# Designing a nanobody against UPF0260 protein EBT20_06900

The target is the UPF0260 protein EBT20_06900 from Alphaproteobacteria, possibly just one domain of it.

Target sequence: MPDAFWENSDLNQLTDAEWESLCDNCGRCCLIRLEDADDGEIYTTNIVCREYDQKNGRCGCYETREEKVPGCIKLTPQNILEETWIPITCAYRRLAEGRGLAFWHPLVGGEEQKIAQEDMSIIGKVVSERDVKVEDYEDHVIYWADMEPA

Starting nanobody, numbered sequentially along the chain: DVQLVESGGGLVQPGGSLRLSCAASGRTSSSAFHGWFRQAPGKEREFVVAIYTDGTTYDAVSLEGRFTISRDNAKNTVYLQINSLRPEDTAVYYCASSFYVVVGNRDRAENWAYWGQGTLVTVSS

The two are predicted to dock like this:
């Protein structure tokens, strides 16, 4: 049987459809991250981008996200390793680092709900940027978003 | 809470220099990020320069290095040195501060927590 298309280490040869299908829609890359002035460390919050559609579990402005959301970047095979803020659980980062797709990934397990069953999605765990004042962001720091299942 | 007060604005001739001051008070920490923004008439507030607690600075690329930020922690004061002033530098200049910045968005005004009231710089044409 032929190998799955994502098992090729050259991500630049993937079609656009193949590349887009690698996203597991976990939403973790849409979380607001803070750089602390005192120690220079990066902290992830449970605050999600104002344009994130919590009802449907995806970006609400996907096609225009870079224009509408300052600082948002479209991940590509060419820039994935340059973006150090990307969660270690992200399918794109895992593949770029040679770690393969995770067991909770829909393409590996064949079921889209497996990501929720393994508690990898942000749905139900976040508050919108629209509902939090910037001076309160530090009260929203979390630690679960950068962890993999045991 | 942090309170910020800018001073040093005024009328200057093209090619001149000006030094703005930002005095911090209240629960001010030397561990804060400080920055300068400006807003020209009819335009949105724009990032100029920031300084981190370790002294590292970040400039808006379009400003060609004419703007230098510095800090005097003993006085809780941040400075903006503006050289080779041009008429397009006419704006209200704002000091900003925050104990953290949103990653990837340090140049966005909405991500800075504390603001001064601004000081006007006018460059004659």
């Amino acid at each position: 049987m032929p190998d799955a298309f994502w098992e090729n280490s050259d991500l630049n040869q993937l079609t656009d459809a193949e590349w887009e299908s690698l996203c597991d829609n976990c939403g973790r890359c849409c979380l607001i991250r803070l750089e602390d002035a005192d120690d220079g460390e990066i902290y992830t919050t449970n605050i999600v981008c104002r344009e994130y559609d919590q009802k449907n579990g995806r970006c609400g402005c996907y096609e225009t996200r870079e224009e509408k959301v300052p600082g948002c970047i479209k991940l590509t095979p060419q820039n994935i390793l340059e973006e150090t803020w990307i969660p270690i659980t992200c399918a794109y980062r895992r593949l770029a680092e040679g770690r393969g797709l995770a067991f909770w990934h829909p393409l590996v397990g064949g079921e889209e709900q497996k990501i929720a069953q393994e508690d990898m999605s942000i749905i139900g765990k976040v508050v919108s940027e629209r509902d939090v004042k910037v001076e309160d962001y530090e009260d929203h720091v979390i630690y679960w978003a950068d962890m993999e299942p045991a | 809470d942090v309170q910020l007060v800018e001073s040093g604005g005024g009328l200057v001739q093209p090619g001149g220099s000006l030094r703005l001051s930002c005095a911090a008070s209240g629960r001010t920490s030397s561990s804060a990020f400080h920055g300068w923004f400006r807003q020209a008439p009819g335009k949105e507030r724009e990032f100029v320069v920031a300084i981190y607690t370790d002294g590292t600075t970040y400039d808006a690329v379009s400003l060609e290095g004419r703007f230098t930020i510095s800090r005097d922690n003993a006085k809780n004061t941040v400075y903006l040195q503006i050289n080779s002033l041009r008429p397009e530098d006419t704006a209200v200049y704002y000091c900003a501060s925050s104990f953290y910045v949103v990653v990837g968005n340090r140049d966005r005004a909405e991500n800075w927590a504390y603001w001064g009231q601004g000081t006007l710089v006018t460059v004659s044409s």

All structures and binding changes here are computer predictions, not measurements.

## CDR3 along the target's strand

Is a design with methionine in place of Val102 predicted to be the better binder? In the starting design, our first incumbent, this CDR3 valine rests against the target's Ile32 and Tyr137. No, it is predicted to be worse. The mutant has no reliable placement on the target, but a long, flexible side chain may suit this spot less well than a compact, branched one.

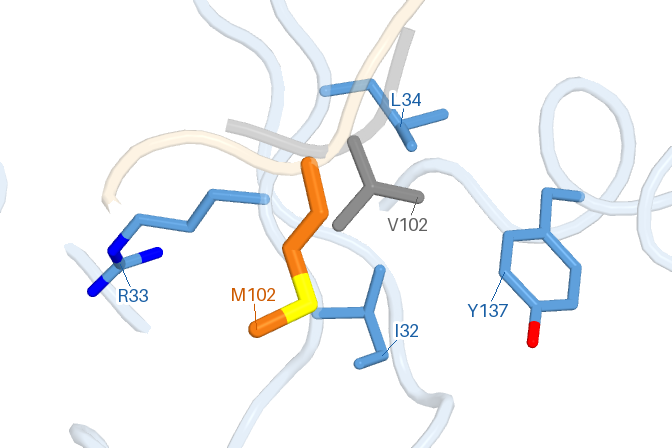
Methionine (orange) in place of Val102 (gray), with the target's Ile32, Leu34 and Tyr137 in blue. Dashes in these pictures mark polar contacts in a single prediction; a bond that most other predictions lack is treated as absent in the text.

What comes of arginine in place of Ser98, a CDR3 residue that only grazes the target's Ala37? Predicted binding is severely impaired. No trustworthy complex emerges, and so faint an original contact explains little. Perhaps a large, charged residue disturbs the base of the loop.

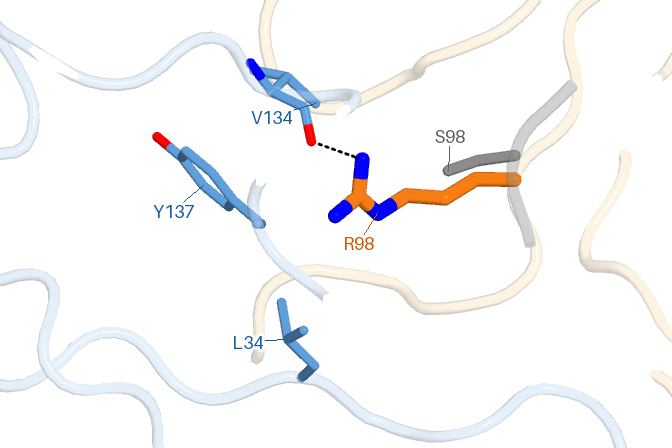
Arginine in place of Ser98, with the target's Leu34, Val134 and Tyr137.

Would the nanobody bind better or worse with tyrosine in place of Val102, the residue against the target's Ile32 and Tyr137? Much worse, the prediction says, with no dependable binding arrangement. Both larger replacements fall short, which suggests that space here is limited.

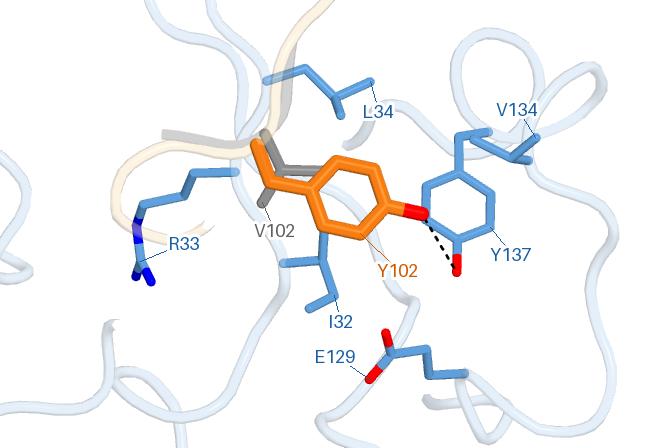
Tyrosine in place of Val102, with the target's Ile32, Leu34 and Tyr137.

Does arginine in place of Tyr100 make a better binder than the incumbent? This CDR3 tyrosine lies against the target's Leu34, Asp36 and Glu138. No, it is predicted to be far poorer, and its position on the target is uncertain. The nearby acids could in principle welcome a positive charge, but covering Leu34 with a ring may matter more.

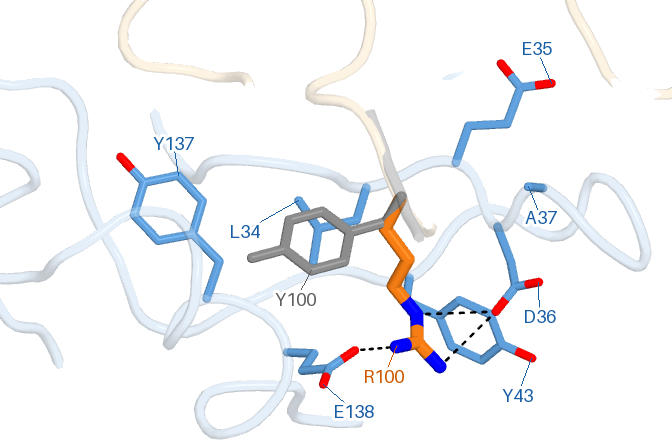
Arginine in place of Tyr100, with the target's Leu34, Asp36 and Glu138.

Do leucine in place of Tyr100 and serine in place of Asn105 together disrupt association? The tyrosine covers the target's Leu34, Asp36 and Glu138, while the asparagine, further along CDR3, hydrogen-bonds to the backbone of the target's Pro70. Yes, predicted association weakens. Leu100 keeps the tyrosine's partners, but Ser105 loses the hydrogen bond and merely skims Pro70 and Gly71. The missing bond, the missing ring or both could be responsible.

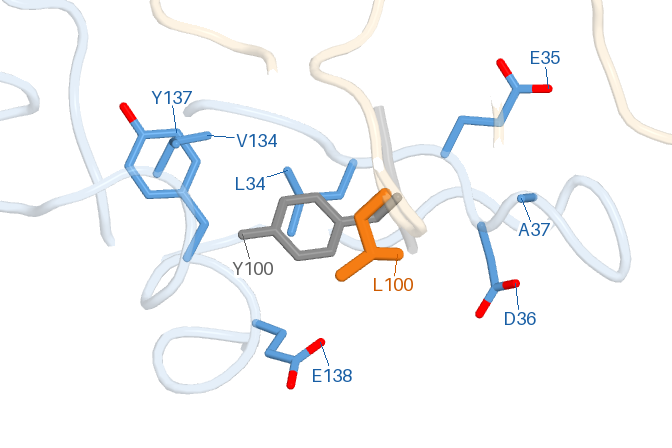
Leucine in place of Tyr100, with the target's Leu34, Asp36 and Glu138.

## CDR1, CDR2 and the acidic stretch around Ala37

Does the nanobody stick better with proline in place of Ser31 and lysine in place of Phe33? In CDR1, the serine hydrogen-bonds to the target's Asp38, and the phenylalanine lies over Glu35, Asp36 and Ala37. No, predicted binding is much worse, and the complex cannot be modelled convincingly. Proline removes a hydroxyl and constrains the backbone, while lysine gives up a broad ring, but their effects cannot be separated.

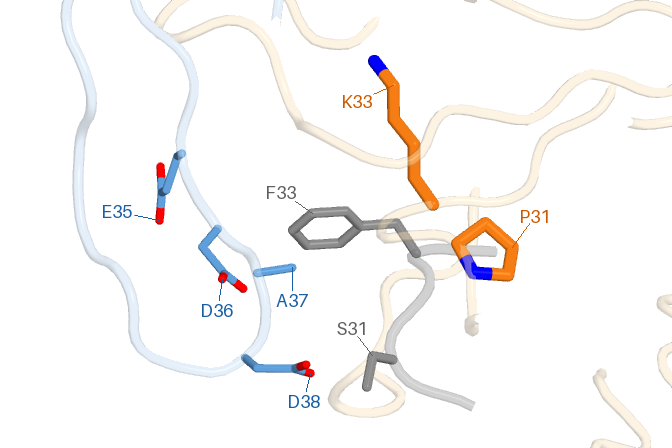
Proline in place of Ser31 and lysine in place of Phe33, with the target's Glu35, Asp36, Ala37 and Asp38.

Is a design with arginine in place of Tyr52 and phenylalanine in place of Tyr100 predicted to bind better? Tyr52, in CDR2, hardly reaches the target's Glu35, while Tyr100 meets Leu34, Asp36 and Glu138. Yes, it is predicted to be better, and it becomes the incumbent.

Arg52 forms a salt bridge with Glu35 and leans on Ala37, and the binder's Arg106 also pairs with Glu35. Phe100 keeps the tyrosine's partners and adds the target's Glu35 and Tyr43. Matching the acid's charge while keeping an aromatic ring is a plausible explanation, though neither mutation can be credited alone.

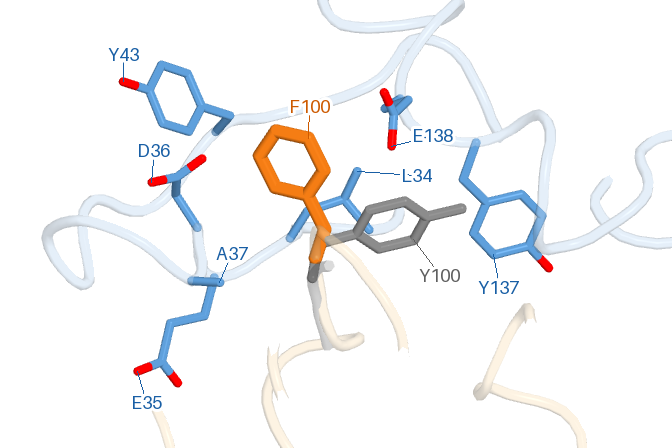
Phenylalanine in place of Tyr100, with the target's Leu34, Glu35, Asp36, Tyr43 and Glu138.

What is the effect of tryptophan in place of Ala32, a CDR1 residue just brushing the target's Ala37? Predicted binding is impaired. For all its size, the tryptophan still only brushes Ala37. The binder's Thr53 trades packing against that residue for a hydrogen bond between backbones, and Phe100 loses the target's Glu35. The extra bulk seems to shift its neighbors without adding useful contact.

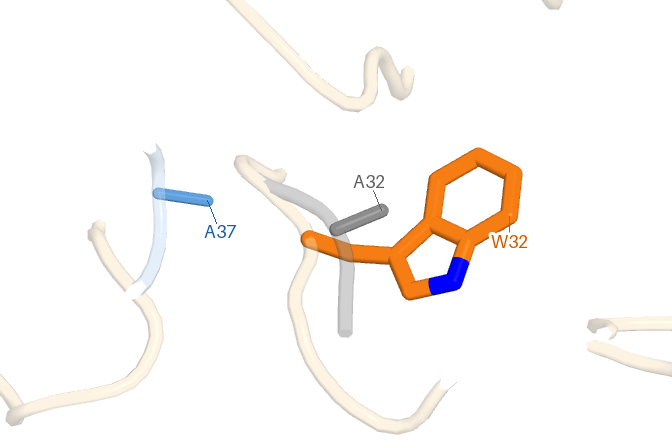
Tryptophan in place of Ala32, with the target's Ala37.

## CDR3 and the helix around Val134

Would binding be better or worse with leucine in place of Ala113, which sits late in CDR3 against the target's Glu135? Better, as modelled, so this design takes over as the incumbent.

Leu113 keeps Glu135 and also reaches Val134. The binder's Phe100 exchanges the target's Glu35, Asp36 and Tyr43 for Val134 and Tyr137, while the binder's Val101 picks up Glu35. The longer side chain probably helps complete a hydrophobic cluster against the helix.

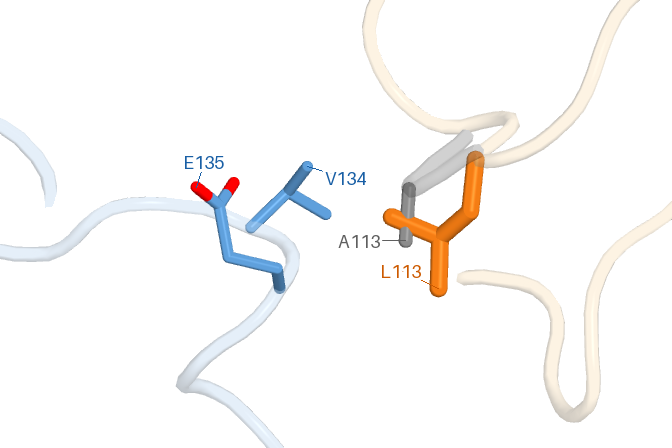
Leucine in place of Ala113, with the target's Val134 and Glu135.

Does tyrosine in place of Phe99 improve on the incumbent? This CDR3 residue hydrogen-bonds to the target's Ala37, backbone to backbone. No, the two are predicted to be on par, and the incumbent stays. The bond survives, as one might expect when the side chain plays no part in it. Elsewhere, the binder's Val102 gains contact with Ile32, its Thr53 loses a hydrogen bond to the Asp38 backbone, and its Asn105 stops packing against Pro70.

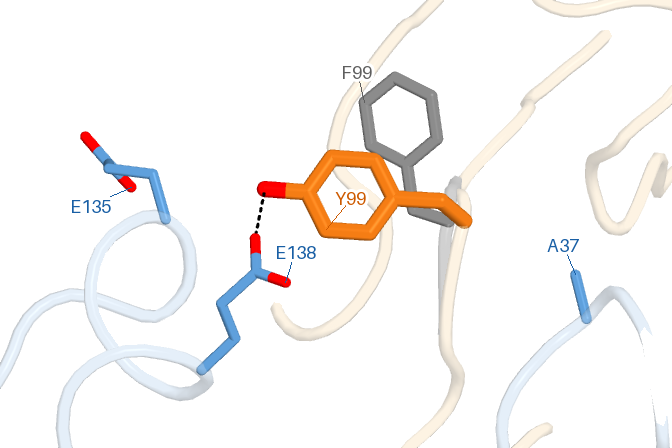
Tyrosine in place of Phe99, with the target's Ala37, Glu135 and Glu138.

Does alanine in place of Asn111, a CDR3 residue in only glancing contact with the target's Val134, disrupt association? Yes, the predicted association is weaker. The alanine is just as peripheral, but the binder's Asn105 loses its hydrogen bond to Pro70 and its Val101 stops packing against Glu35, although Val102 gains Ile32. Asn111 may help hold the loop in shape.

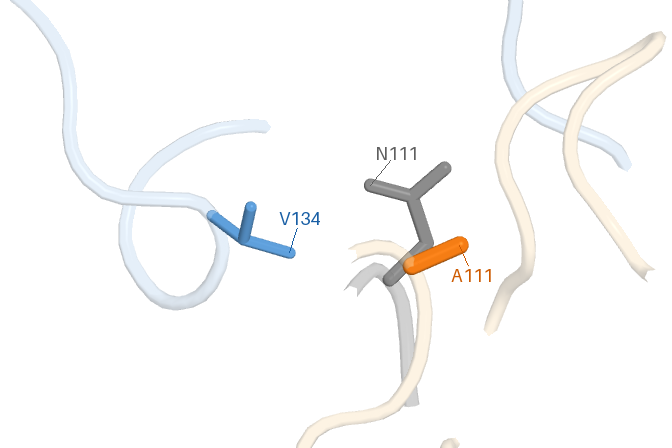
Alanine in place of Asn111, with the target's Val134.

Does the nanobody stick better with isoleucine in place of Phe100, whose ring now meets the target's Leu34, Val134, Tyr137 and Glu138? No, predicted binding falls sharply. Ile100 touches Leu34, Asp36 and Glu138 but misses Val134 and Tyr137. Among other shifts, the binder's Arg108 comes close to the target's Arg50, a pairing of like charges. Isoleucine is hydrophobic too, but it apparently cannot span strand and helix as the ring does.

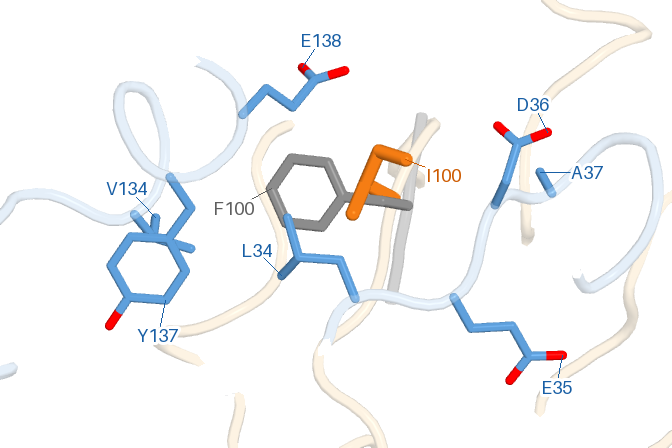
Isoleucine in place of Phe100, with the target's Leu34, Val134, Tyr137 and Glu138.

Is a design with proline in place of Ser98 and phenylalanine in place of Leu113 predicted to be the better binder? The serine grazes the target's Ala37, and the leucine rests on Val134 and Glu135. No, it is predicted to be far worse, with no credible docked structure. Proline may distort the start of CDR3, or phenylalanine may crowd the helix, and this design cannot distinguish the two.

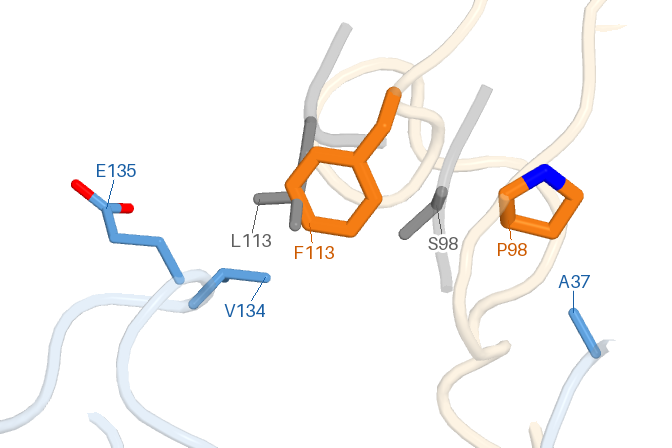
Proline in place of Ser98 and phenylalanine in place of Leu113, with the target's Ala37, Val134 and Glu135.

## The Pro70 loop and the Ala37 stretch

What follows from arginine in place of Asn105, which lies against the target's Pro70 and hydrogen-bonds to its backbone? Predicted binding improves, making this the incumbent. Arg105 preserves both interactions and adds a salt bridge to the target's Glu129, while the binder's Val102 regains Ile32. Arginine's length and charged, hydrogen-donating tip probably let it serve the loop and the acid at once.

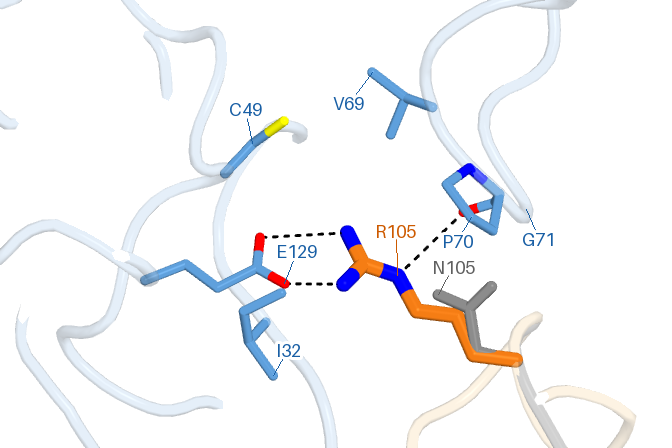
Arginine in place of Asn105, with the target's Val69, Pro70, Gly71 and Glu129.

With Arg105 present, would isoleucine in place of Phe100 bind better or worse? The ring still contacts the target's Leu34, Val134, Tyr137 and Glu138. Worse, according to the prediction. Ile100 retains only Leu34 and Glu138, and the binder's Leu113 also loses Val134. This supports the idea that the ring organizes the cluster on the helix.

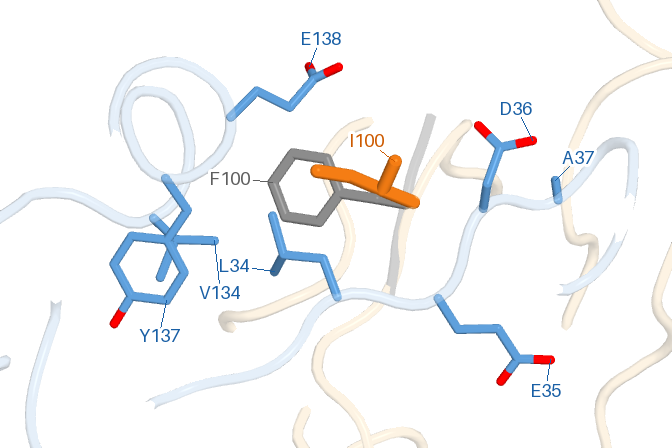
Isoleucine in place of Phe100 in the Arg105 design, with the target's Leu34, Val134, Tyr137 and Glu138.

Does phenylalanine in place of Ser31 give a better binder than the incumbent? By now this CDR1 serine only skirts the target's Ala37 and Asp38. No, predicted binding is about level, and the incumbent is kept. The phenylalanine is equally marginal, suggesting an edge position with room for a ring but little for it to grip.

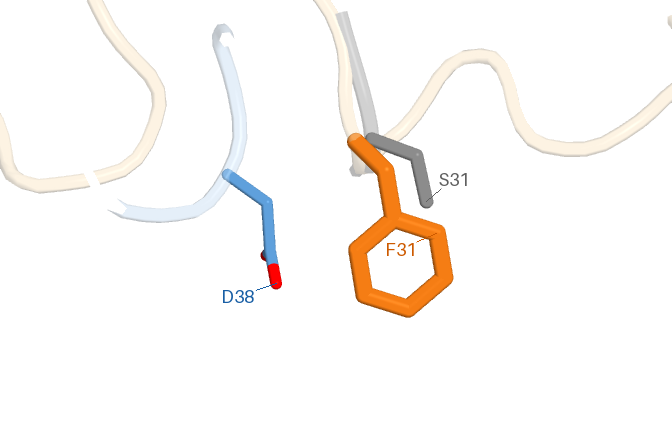
Phenylalanine in place of Ser31, with the target's Asp38.

Does tyrosine in place of Arg105 disrupt association? The arginine packs against the target's Pro70, hydrogen-bonds to its backbone and pairs with Glu129. Yes, a large loss of binding is predicted. Tyr105 lies along Val69, Pro70 and Gly71 but makes neither the hydrogen bond nor the salt bridge, and the binder's Arg108 approaches the target's like-charged Arg50. Wider packing seems a poor substitute for those polar links.

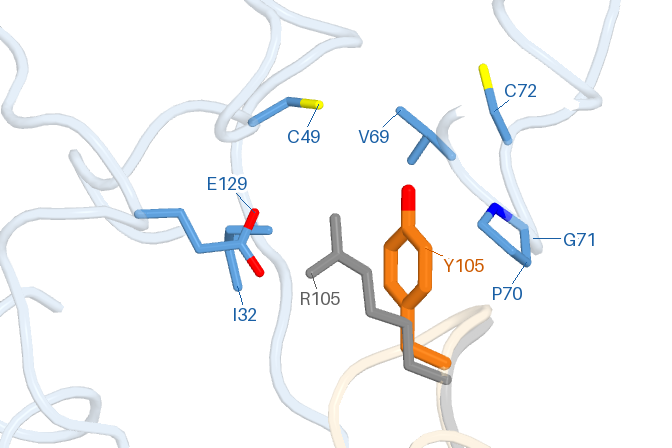
Tyrosine in place of Arg105, with the target's Val69, Pro70, Gly71 and Glu129.

## The interface as a whole

The best design carries arginine in place of Tyr52, phenylalanine in place of Tyr100, arginine in place of Asn105 and leucine in place of Ala113. It is predicted to bind far better than the start, though its modelled interface is only moderately certain.

Final sequence: DVQLVESGGGLVQPGGSLRLSCAASGRTSSSAFHGWFRQAPGKEREFVVAIRTDGTTYDAVSLEGRFTISRDNAKNTVYLQINSLRPEDTAVYYCASSFFVVVGRRDRAENWLYWGQGTLVTVSS

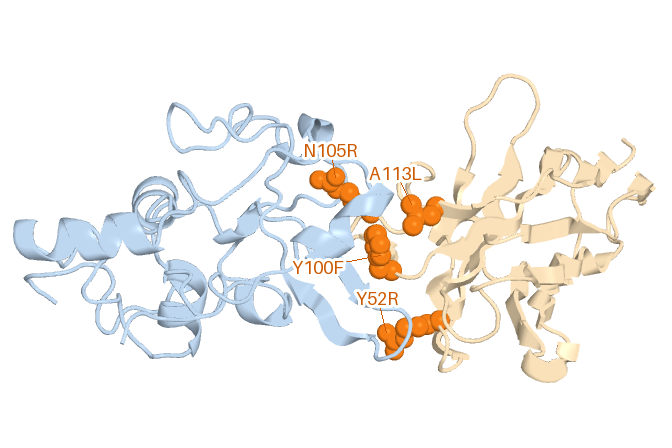
The final complex, with the target in pale blue, the binder in pale orange and the mutated side chains as orange spheres.

The predictions favor a CDR3 that runs along the target's strand, with the binder's Phe99, Val101 and Val103 bonding backbone to backbone with Ala37, Glu35 and Arg33. On that framework, they favor an aromatic ring at binder position 100 to join the target's Leu34 to its helix, a compact valine at 102 against Ile32 and Tyr137, and leucine at 113 over Val134 and Glu135.

Around this core, they favor positive charge placed where it can pair with an acid. The binder's Arg105 reaches Glu129 while holding the Pro70 backbone, and its Arg52, introduced only alongside Phe100, pairs with Glu35. The binder's Phe33, Thr53 and Tyr58 further cover the stretch from Glu35 to Ala37.

The predictions argue against larger side chains at binder positions 32, 98 and 102, against losing the ring at 100 or the polar links at 105, and against trimming Asn111 to alanine. Both designs that introduce proline also fare poorly, though each carries a second mutation. Tyrosine at 99 and phenylalanine at 31 are tolerated but bring no predicted gain.